# Designing a minibinder against a strand edge and its flanking helices

An exposed β-strand edge poses two chemical problems at once: its backbone needs hydrogen-bond partners, and the greasy side chains around it need cover from water. The target, a Xaa-Pro dipeptidyl-peptidase-like domain-containing protein from Euphyllophyta, presents such an edge between helices bearing both nonpolar and charged residues.

Target sequence: MGGVETEYATVALQEGGKAISLSARLFKPPTTAAEGTGKGWTVVLVHQYSVLGGCQALLKGTANSLALKGFLSITFDMRGVKRSTGKSSWTGSSEVQDVIAVCNWAAQHYPSHRILLVGSSADFWHQVEERLGV

Starting binder, 69 residues: MKYLMNLSIKWKEEGEPWRSIIVETESSKGEPDFEVMALKAMKTLPEHLDKAYIIIVILNSITLIEGDN

Folding the sequences together gives this model.
Amino acid sequence: MGGVETEYATVALQEGGKAISLSARLFKPPTTAAEGTGKGWTVVLVHQYSVLGGCQALLKGTANSLALKGFLSITFDMRGVKRSTGKSSWTGSSEVQDVIAVCNWAAQHYPSHRILLVGSSADFWHQVEERLGV
Amino acid sequence: MKYLMNLSIKWKEEGEPWRSIIVETESSKGEPDFEVMALKAMKTLPEHLDKAYIIIVILNSITLIEGDN
Repeated sequence: MGGVETEYATVALQEGGKAISLSARLFKPPTTAAEGTGKGWTVVLVHQYSVLGGCQALLKGTANSLALKGFLSITFDMRGVKRSTGKSSWTGSSEVQDVIAVCNWAAQHYPSHRILLVGSSADFWHQVEERLGV
Repeated sequence: MKYLMNLSIKWKEEGEPWRSIIVETESSKGEPDFEVMALKAMKTLPEHLDKAYIIIVILNSITLIEGDN
């Protein structure tokens, strides 16, 4: 295995009884990177708002590079972006729920890994921190 | 071109505050460098991590400090 293997995943969540599906991609480290800096870590890369051109495709290069350093890297599209379903609220609460859902999915599927969550400025990150456990 | 990224980092350990860190990165367009952010967060992990399971690293701002031409 010479390169980074990618795998598609669907992260499901509920809002008001309606199913929402987030389109995600996993970038799996090759065996040659298994002992790299990222060993034992899942990195979740959070794209910027879609009105600023954000979507998971823009993070592919970063995810691939991190996988080559041993991280299990995850990109995803927020609800209402590209192939993800649902509609974003402009209050920031939908973004919090989406990030939490992806982190929970990662913890469920890779329970021995720690999670590194990477994003850009927005006020909702304090809400994410609060929701992920204090 | 060289940029400074102002980062906020939180380790999910009881009592750990958000921390501000400034990191230099090189970029042709001044885009956020999420790889550098991730690696810096890893390098700043507390020496003892018996309760840490999540790190959050956020780009607050990015500022040009040296142009190439």

The binder's third strand pairs with the target's 115–121 stretch, while its first helix lies across target Val118, Leu66 and Phe71. All structures and binding outcomes here are computed, not measured. Substitutions always refer to the binder, and each design is built on and compared with the incumbent, the best design so far.

## F34L + L59Y

Binder Phe34, in the first helix, touches target Leu45, Leu59 and residues 118–120. The binder's own Leu59 hydrogen-bonds through its backbone to target Gly119 and Ser121. What happens when aromatic and aliphatic side chains trade places?

Predicted affinity is lower. Tyr59 preserves the backbone bonds, but Leu34 reaches only target Val118. The smaller side chain probably underfills this hydrophobic patch, though neither substitution is tested alone.

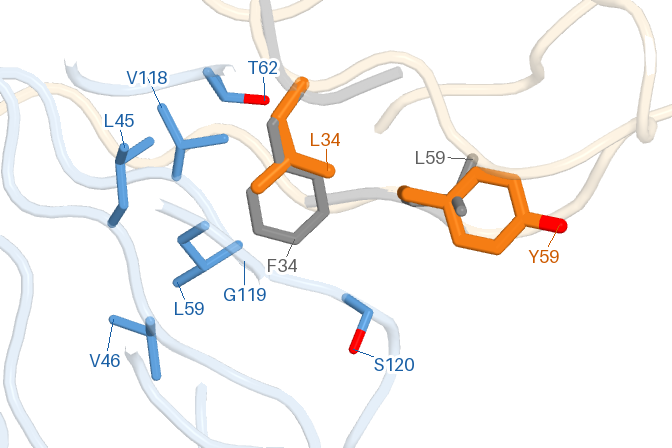
F34L + L59Y near target Leu45, Leu59 and Val118, with old side chains gray, new ones orange and target residues blue. Each close-up shows one of several predicted models, with close polar atoms joined by dashes; the text goes by what most predictions agree on, which may be fewer bonds.

## L39E + I55M + L59Y

Binder Leu39 rests against target Lys69 and Phe71. On the pairing strand, Ile55 covers target Trp41 and Leu116, and Leu59 meets Ser120. How do a charge, a flexible chain and a ring fare here?

The design scores below the incumbent. Glu39 touches only target Thr37, Met55 loses Trp41, and although Tyr59 adds Val118, binder Phe34 slips off much of its patch. Reduced hydrophobic cover is a plausible cause.

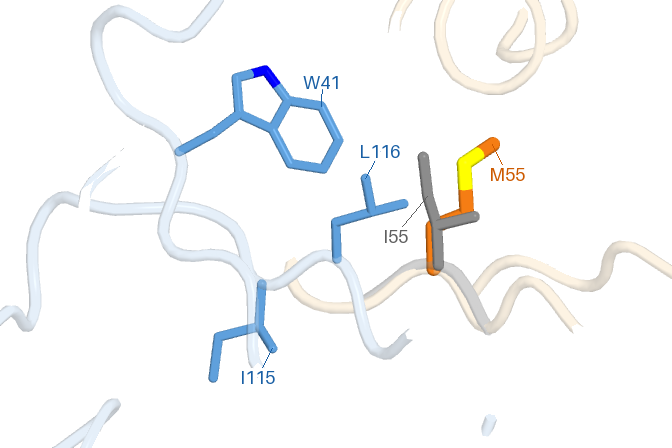
I55M beside target Trp41, Ile115 and Leu116.

## E35Y + I58D

Binder Glu35, on the helix, hydrogen-bonds to target Ser65 and forms a salt bridge with Lys69. Ile58, on the strand, contacts target Ser121 and Trp125. Does moving the acid from helix to strand help?

The predicted effect is negative. Tyr35 lies against target Leu66 and Lys69 without either polar interaction. Asp58 hydrogen-bonds to target Trp125 and the Ser121 backbone, which may not repay the cost of stripping water from a carboxylate.

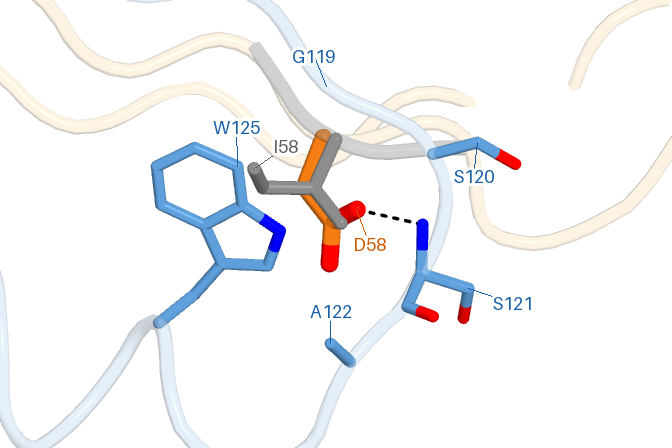
I58D with target Ser121 and Trp125.

## M37L + A41M + I56R

In the binder's helix, Met37 touches target Val118 and Ala41 grazes Leu116. Strand residue Ile56 sits among target Leu117, Trp125 and Glu129. Can an arginine take advantage of that glutamate?

Predicted affinity is far lower, and the complex is too uncertain for contacts to be read. Burying a charge beside leucine and tryptophan could be responsible, as could crowding from Met41.

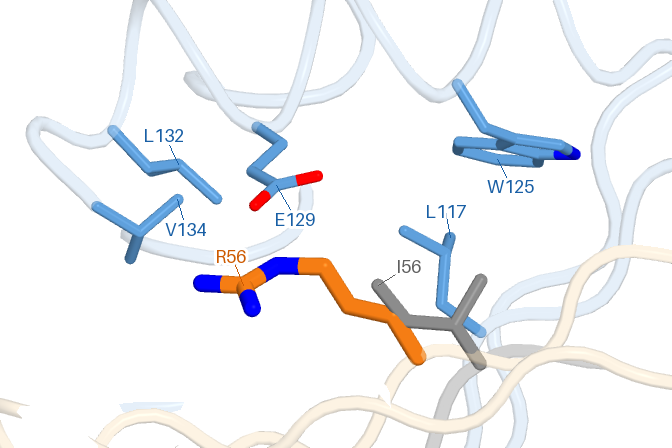
I56R with target Leu117, Trp125 and Glu129.

## S28D + K43E

Neither binder Ser28, in a loop, nor Lys43, in the first helix, has lasting contact with the target. Does making both acidic matter?

The pair is predicted to improve binding, and this design becomes the incumbent. Both new residues stay clear of the target. Elsewhere, binder Lys10 gains target Val134 and Leu49 gains Trp41, while binder Leu59 loses its backbone bond to Ser121. The effect is presumably indirect, perhaps through overall charge or the binder's fold.

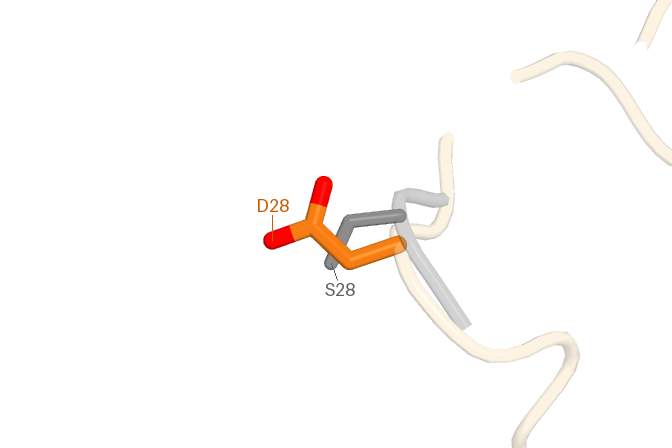
S28D, with no target residue close enough to be drawn.

## M42S + L49Q

Binder Met42 spans target Thr37, Trp41, Phe71 and Leu116. Leu49, in the second helix, touches target Trp41 and Arg114, bonding to the latter through its backbone. Will polar side chains serve here?

The predicted effect is strongly negative. Ser42 retains only target Trp41 and Phe71, and Gln49 disengages. This largely nonpolar cluster probably needs more cover than the pair supplies.

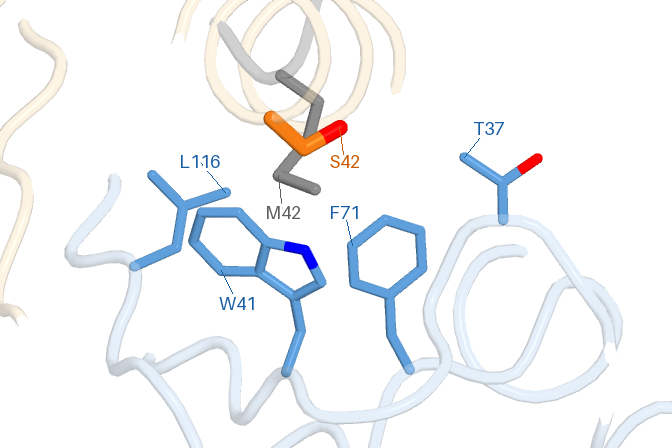
M42S among target Thr37, Trp41, Phe71 and Leu116.

## R19K + I21V + L59P

Binder Arg19 and Ile21 lie on the second strand, with no persistent target contact. Leu59 touches target Ser120 and forms a backbone bond with Gly119. What does proline, which has no amide hydrogen, do there?

Predicted affinity is essentially unchanged, so the incumbent stays. Lys19 and Val21 remain out of contact. Pro59 gives up the bond but rests against target Ser120 and Ser121, suggesting that pairing at this end is dispensable.

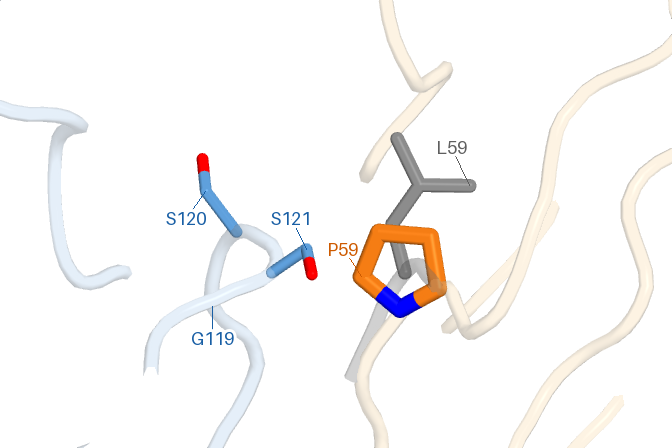
L59P beside target Gly119, Ser120 and Ser121.

## I54A + I58L + T63E

On the binder's pairing strand, Ile54 contacts target Leu132 and Val134, Ile58 contacts Gly119, Ala122 and Trp125, and Thr63 has no regular partner. What follows from replacing these β-branched residues?

The combination is predicted to impair binding. Ala54 only brushes target Ile115, Leu58 keeps Trp125 but shifts toward Ser120 and Ser121, and Glu63 stays free. Binder Leu49 also lets go of target Trp41 and Arg114. Lost nonpolar contact and weaker strand propensity may both contribute.

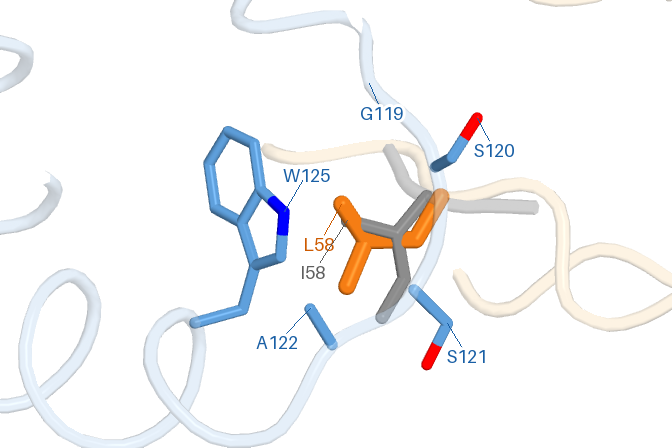
I58L with target residues 119–122 and Trp125.

## M37L + Y53F + I56F

Binder Met37 touches target Val118, Tyr53 pairs by backbone with Ile115, and Ile56 meets Leu117, Trp125, Glu129 and Val134. Do other hydrophobic side chains suit these places?

The design scores far below the incumbent. Leu37 and Phe53 keep their predecessors' contacts, while Phe56 trades target Trp125 for Val128 and Leu132. Binder Leu49 again loses its partners. The ring may fit poorly at 56, but the contacts do not clearly explain so large a drop.

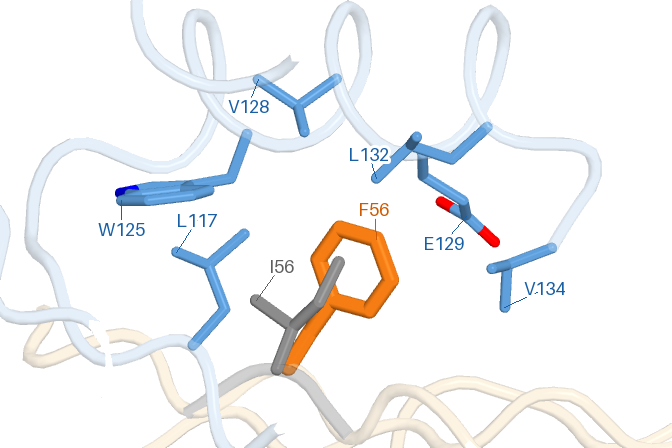
I56F with target Leu117, Trp125, Val128 and Leu132.

## R19K + E24D + L59P

Binder Arg19 and Glu24, on the second strand, do not engage the target, while Leu59 meets target Gly119 and Ser120. How does proline fare in this company?

Predicted affinity is higher, and all three substitutions pass into the new incumbent. Pro59 touches target Ser120, with Lys19 and Asp24 out of contact. Binder Lys12 and Trp18 gain target Gly133, and Trp18 bonds to the Glu129 backbone, while Lys10 and Lys12 release Val134. The earlier proline design differs only in having I21V instead of E24D, so Asp24 may help or Val21 may have masked a gain.

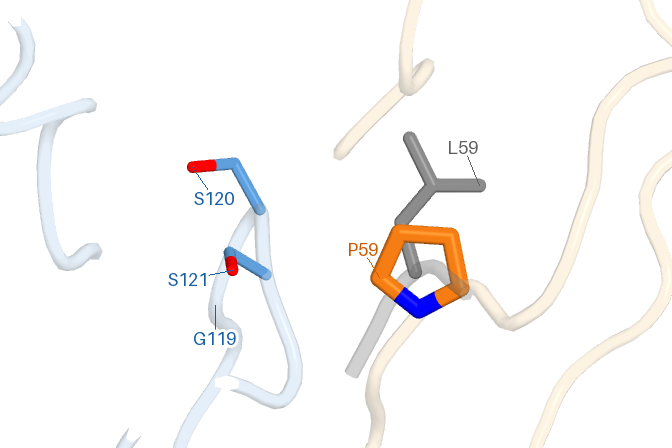
L59P near target Gly119, Ser120 and Ser121.

## K51W + Y53F

Binder Lys51, in the second helix, only skims target Arg114, and Tyr53 pairs with the Ile115 backbone. What does a more hydrophobic entrance to the strand do?

A large drop in affinity is predicted. Trp51 finds no stable partner, and Phe53 leans on target Arg114 without the backbone pairing. Phe53 kept that pairing earlier, so the bulky tryptophan may help disturb it, although both Phe53 designs fare badly.

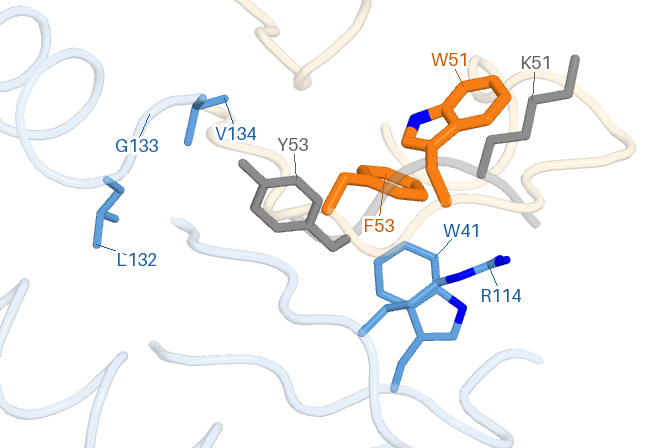
Y53F and K51W near target Trp41, Arg114 and Leu132.

## E35Q + I54V

Binder Glu35 engages target Ser65, Leu66 and Lys69, and Ile54 contacts Ile115 and Leu132. How much do a charge and a methylene group count?

The design scores about level with the incumbent, which is retained. Gln35 loses the salt bridge but keeps target Leu66 and the Ser65 hydrogen bond. Val54 makes only faint contact with the same partners. The salt bridge thus appears optional, and valine may suffice because it still favors a strand.

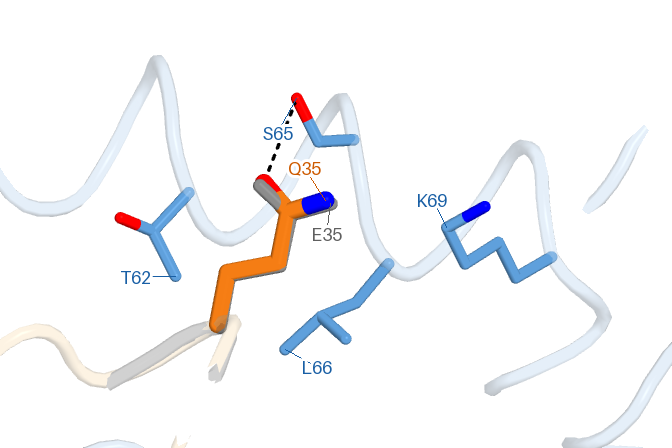
E35Q with target Ser65, Leu66 and Lys69.

## E35R + L39F + A52I

Binder Glu35 bonds to target Ser65 and Lys69, Leu39 touches Lys69, and loop residue Ala52 makes a backbone bond to Arg114. Is there room for larger side chains?

The predicted effect is negative. Phe39 spreads onto target Thr37, Leu66 and Phe71, but Arg35 and Ile52 lose their predecessors' polar bonds and make only glancing contact. Those losses, perhaps with repulsion between Arg35 and target Lys69, seem to outweigh the added cover.

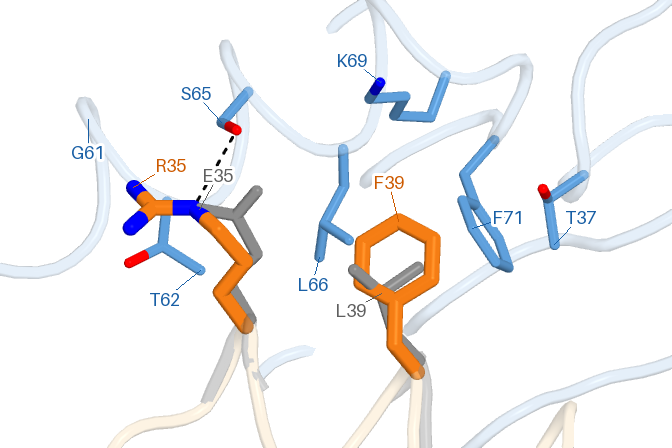
L39F and E35R near target Ser65, Leu66, Lys69 and Phe71.

## E35D + L39Y + Y53M

Binder Glu35 and Leu39 share target Lys69, with Glu35 also reaching Ser65, while Tyr53 pairs with Ile115. What comes of shortening the acid and relocating the tyrosine?

Predicted affinity is much lower. Asp35 keeps the salt bridge but misses target Ser65, Tyr39 hydrogen-bonds to Lys69, and Met53 retains the backbone pairing. These modest shifts leave the size of the loss unexplained; Tyr53 might support the binder's own structure.

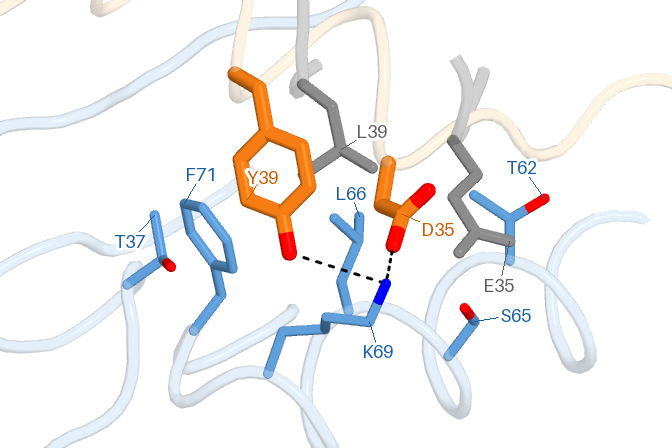
E35D and L39Y near target Thr37, Ser65 and Lys69.

## M42F + Y53N + I56L

Binder Met42 covers target Thr37, Trp41, Phe71 and Leu116. Tyr53 pairs with target Ile115, and Ile56 touches Leu117 and Trp125. How does the interface respond when helix and strand change together?

The set is predicted to impair binding severely, and the binder adopts a different pose. Phe42 meets target Trp41 and Arg114, Asn53 detaches, and Leu56 moves to Ile115. Asparagine's low strand propensity and the altered hydrophobic shapes may jointly undo the original fit.

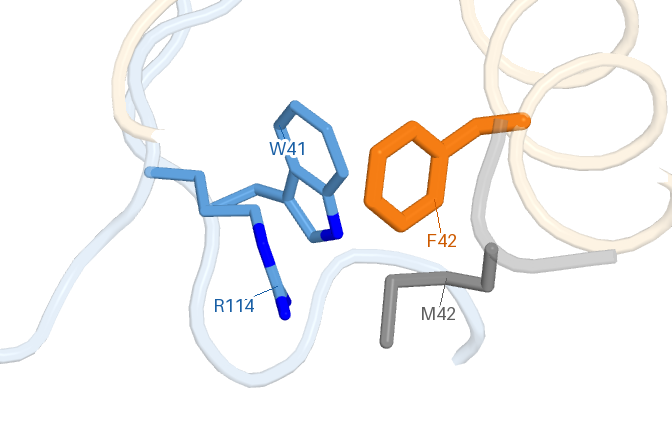
M42F near target Trp41 and Arg114, with the old binder laid onto the new pose.

## K12E + F34D + A38E

Binder Lys12, on the first strand, touches target Gly133. Phe34 fills the patch around target Leu45, Val46, Leu59 and Val118, and Ala38 faces Leu66. Can these positions carry acids?

The design scores far below the incumbent, with no dependable binding geometry. The likely difficulty is that carboxylates at 34 and 38 would shed water against a nonpolar surface with little compensation.

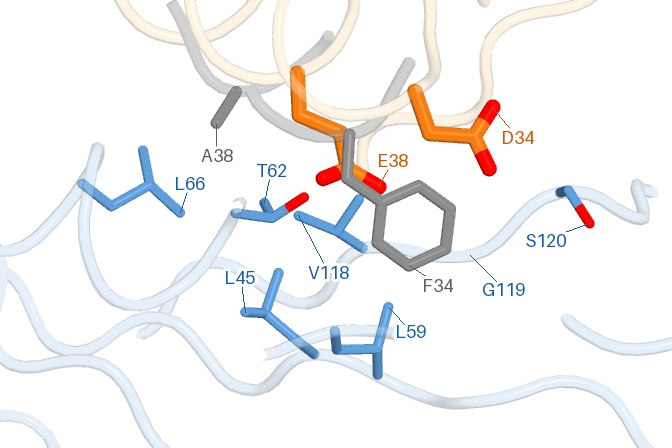
F34D and A38E with target Leu45, Leu59, Leu66 and Val118.

## What the predictions favor

The best design carries R19K + E24D + S28D + K43E + L59P. It scores far above the start, and its interface is modelled with confidence.

Final sequence: MKYLMNLSIKWKEEGEPWKSIIVDTESDKGEPDFEVMALKAMETLPEHLDKAYIIIVIPNSITLIEGDN

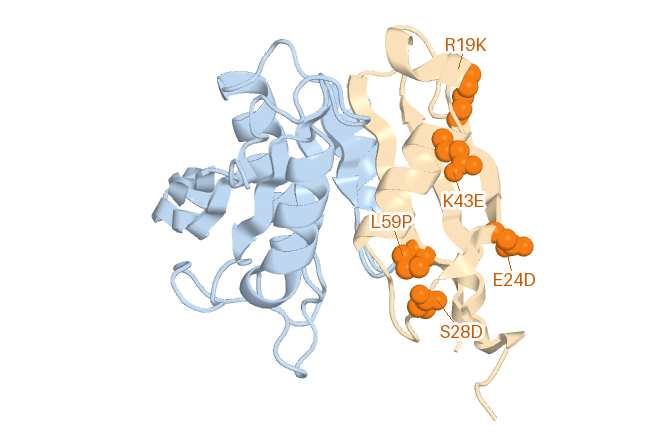
The final complex, with the target pale blue, the binder pale orange and side chains that differ from the start as orange spheres.

The predicted gains come from peripheral changes that leave the core side chains in place. Because substitutions arrive in groups, preferences at single positions remain inferences.

The predictions favor a binder strand whose residues 53, 55 and 57 pair with target Ile115, Leu117 and Gly119. They favor tyrosine at 53, isoleucine or valine at 54, and isoleucine at 55, 56 and 58, covering target Trp41, Leu117 and Trp125. Proline suits the end of the pairing at 59.

On the binder's helices, they favor phenylalanine at 34 for the target's Leu45–Val118 patch, alanine at 38 against Leu66, and Met42 and Leu49 around Trp41. Position 35 appears to need a hydrogen-bond partner for target Ser65, either glutamate or glutamine, more than it needs a charge.

The changes to avoid, on these predictions, are charges on the hydrophobic faces, small or polar replacements for Phe34 and Met42, and added bulk at 51, 52 or 56. Acidic substitutions fare best away from the interface.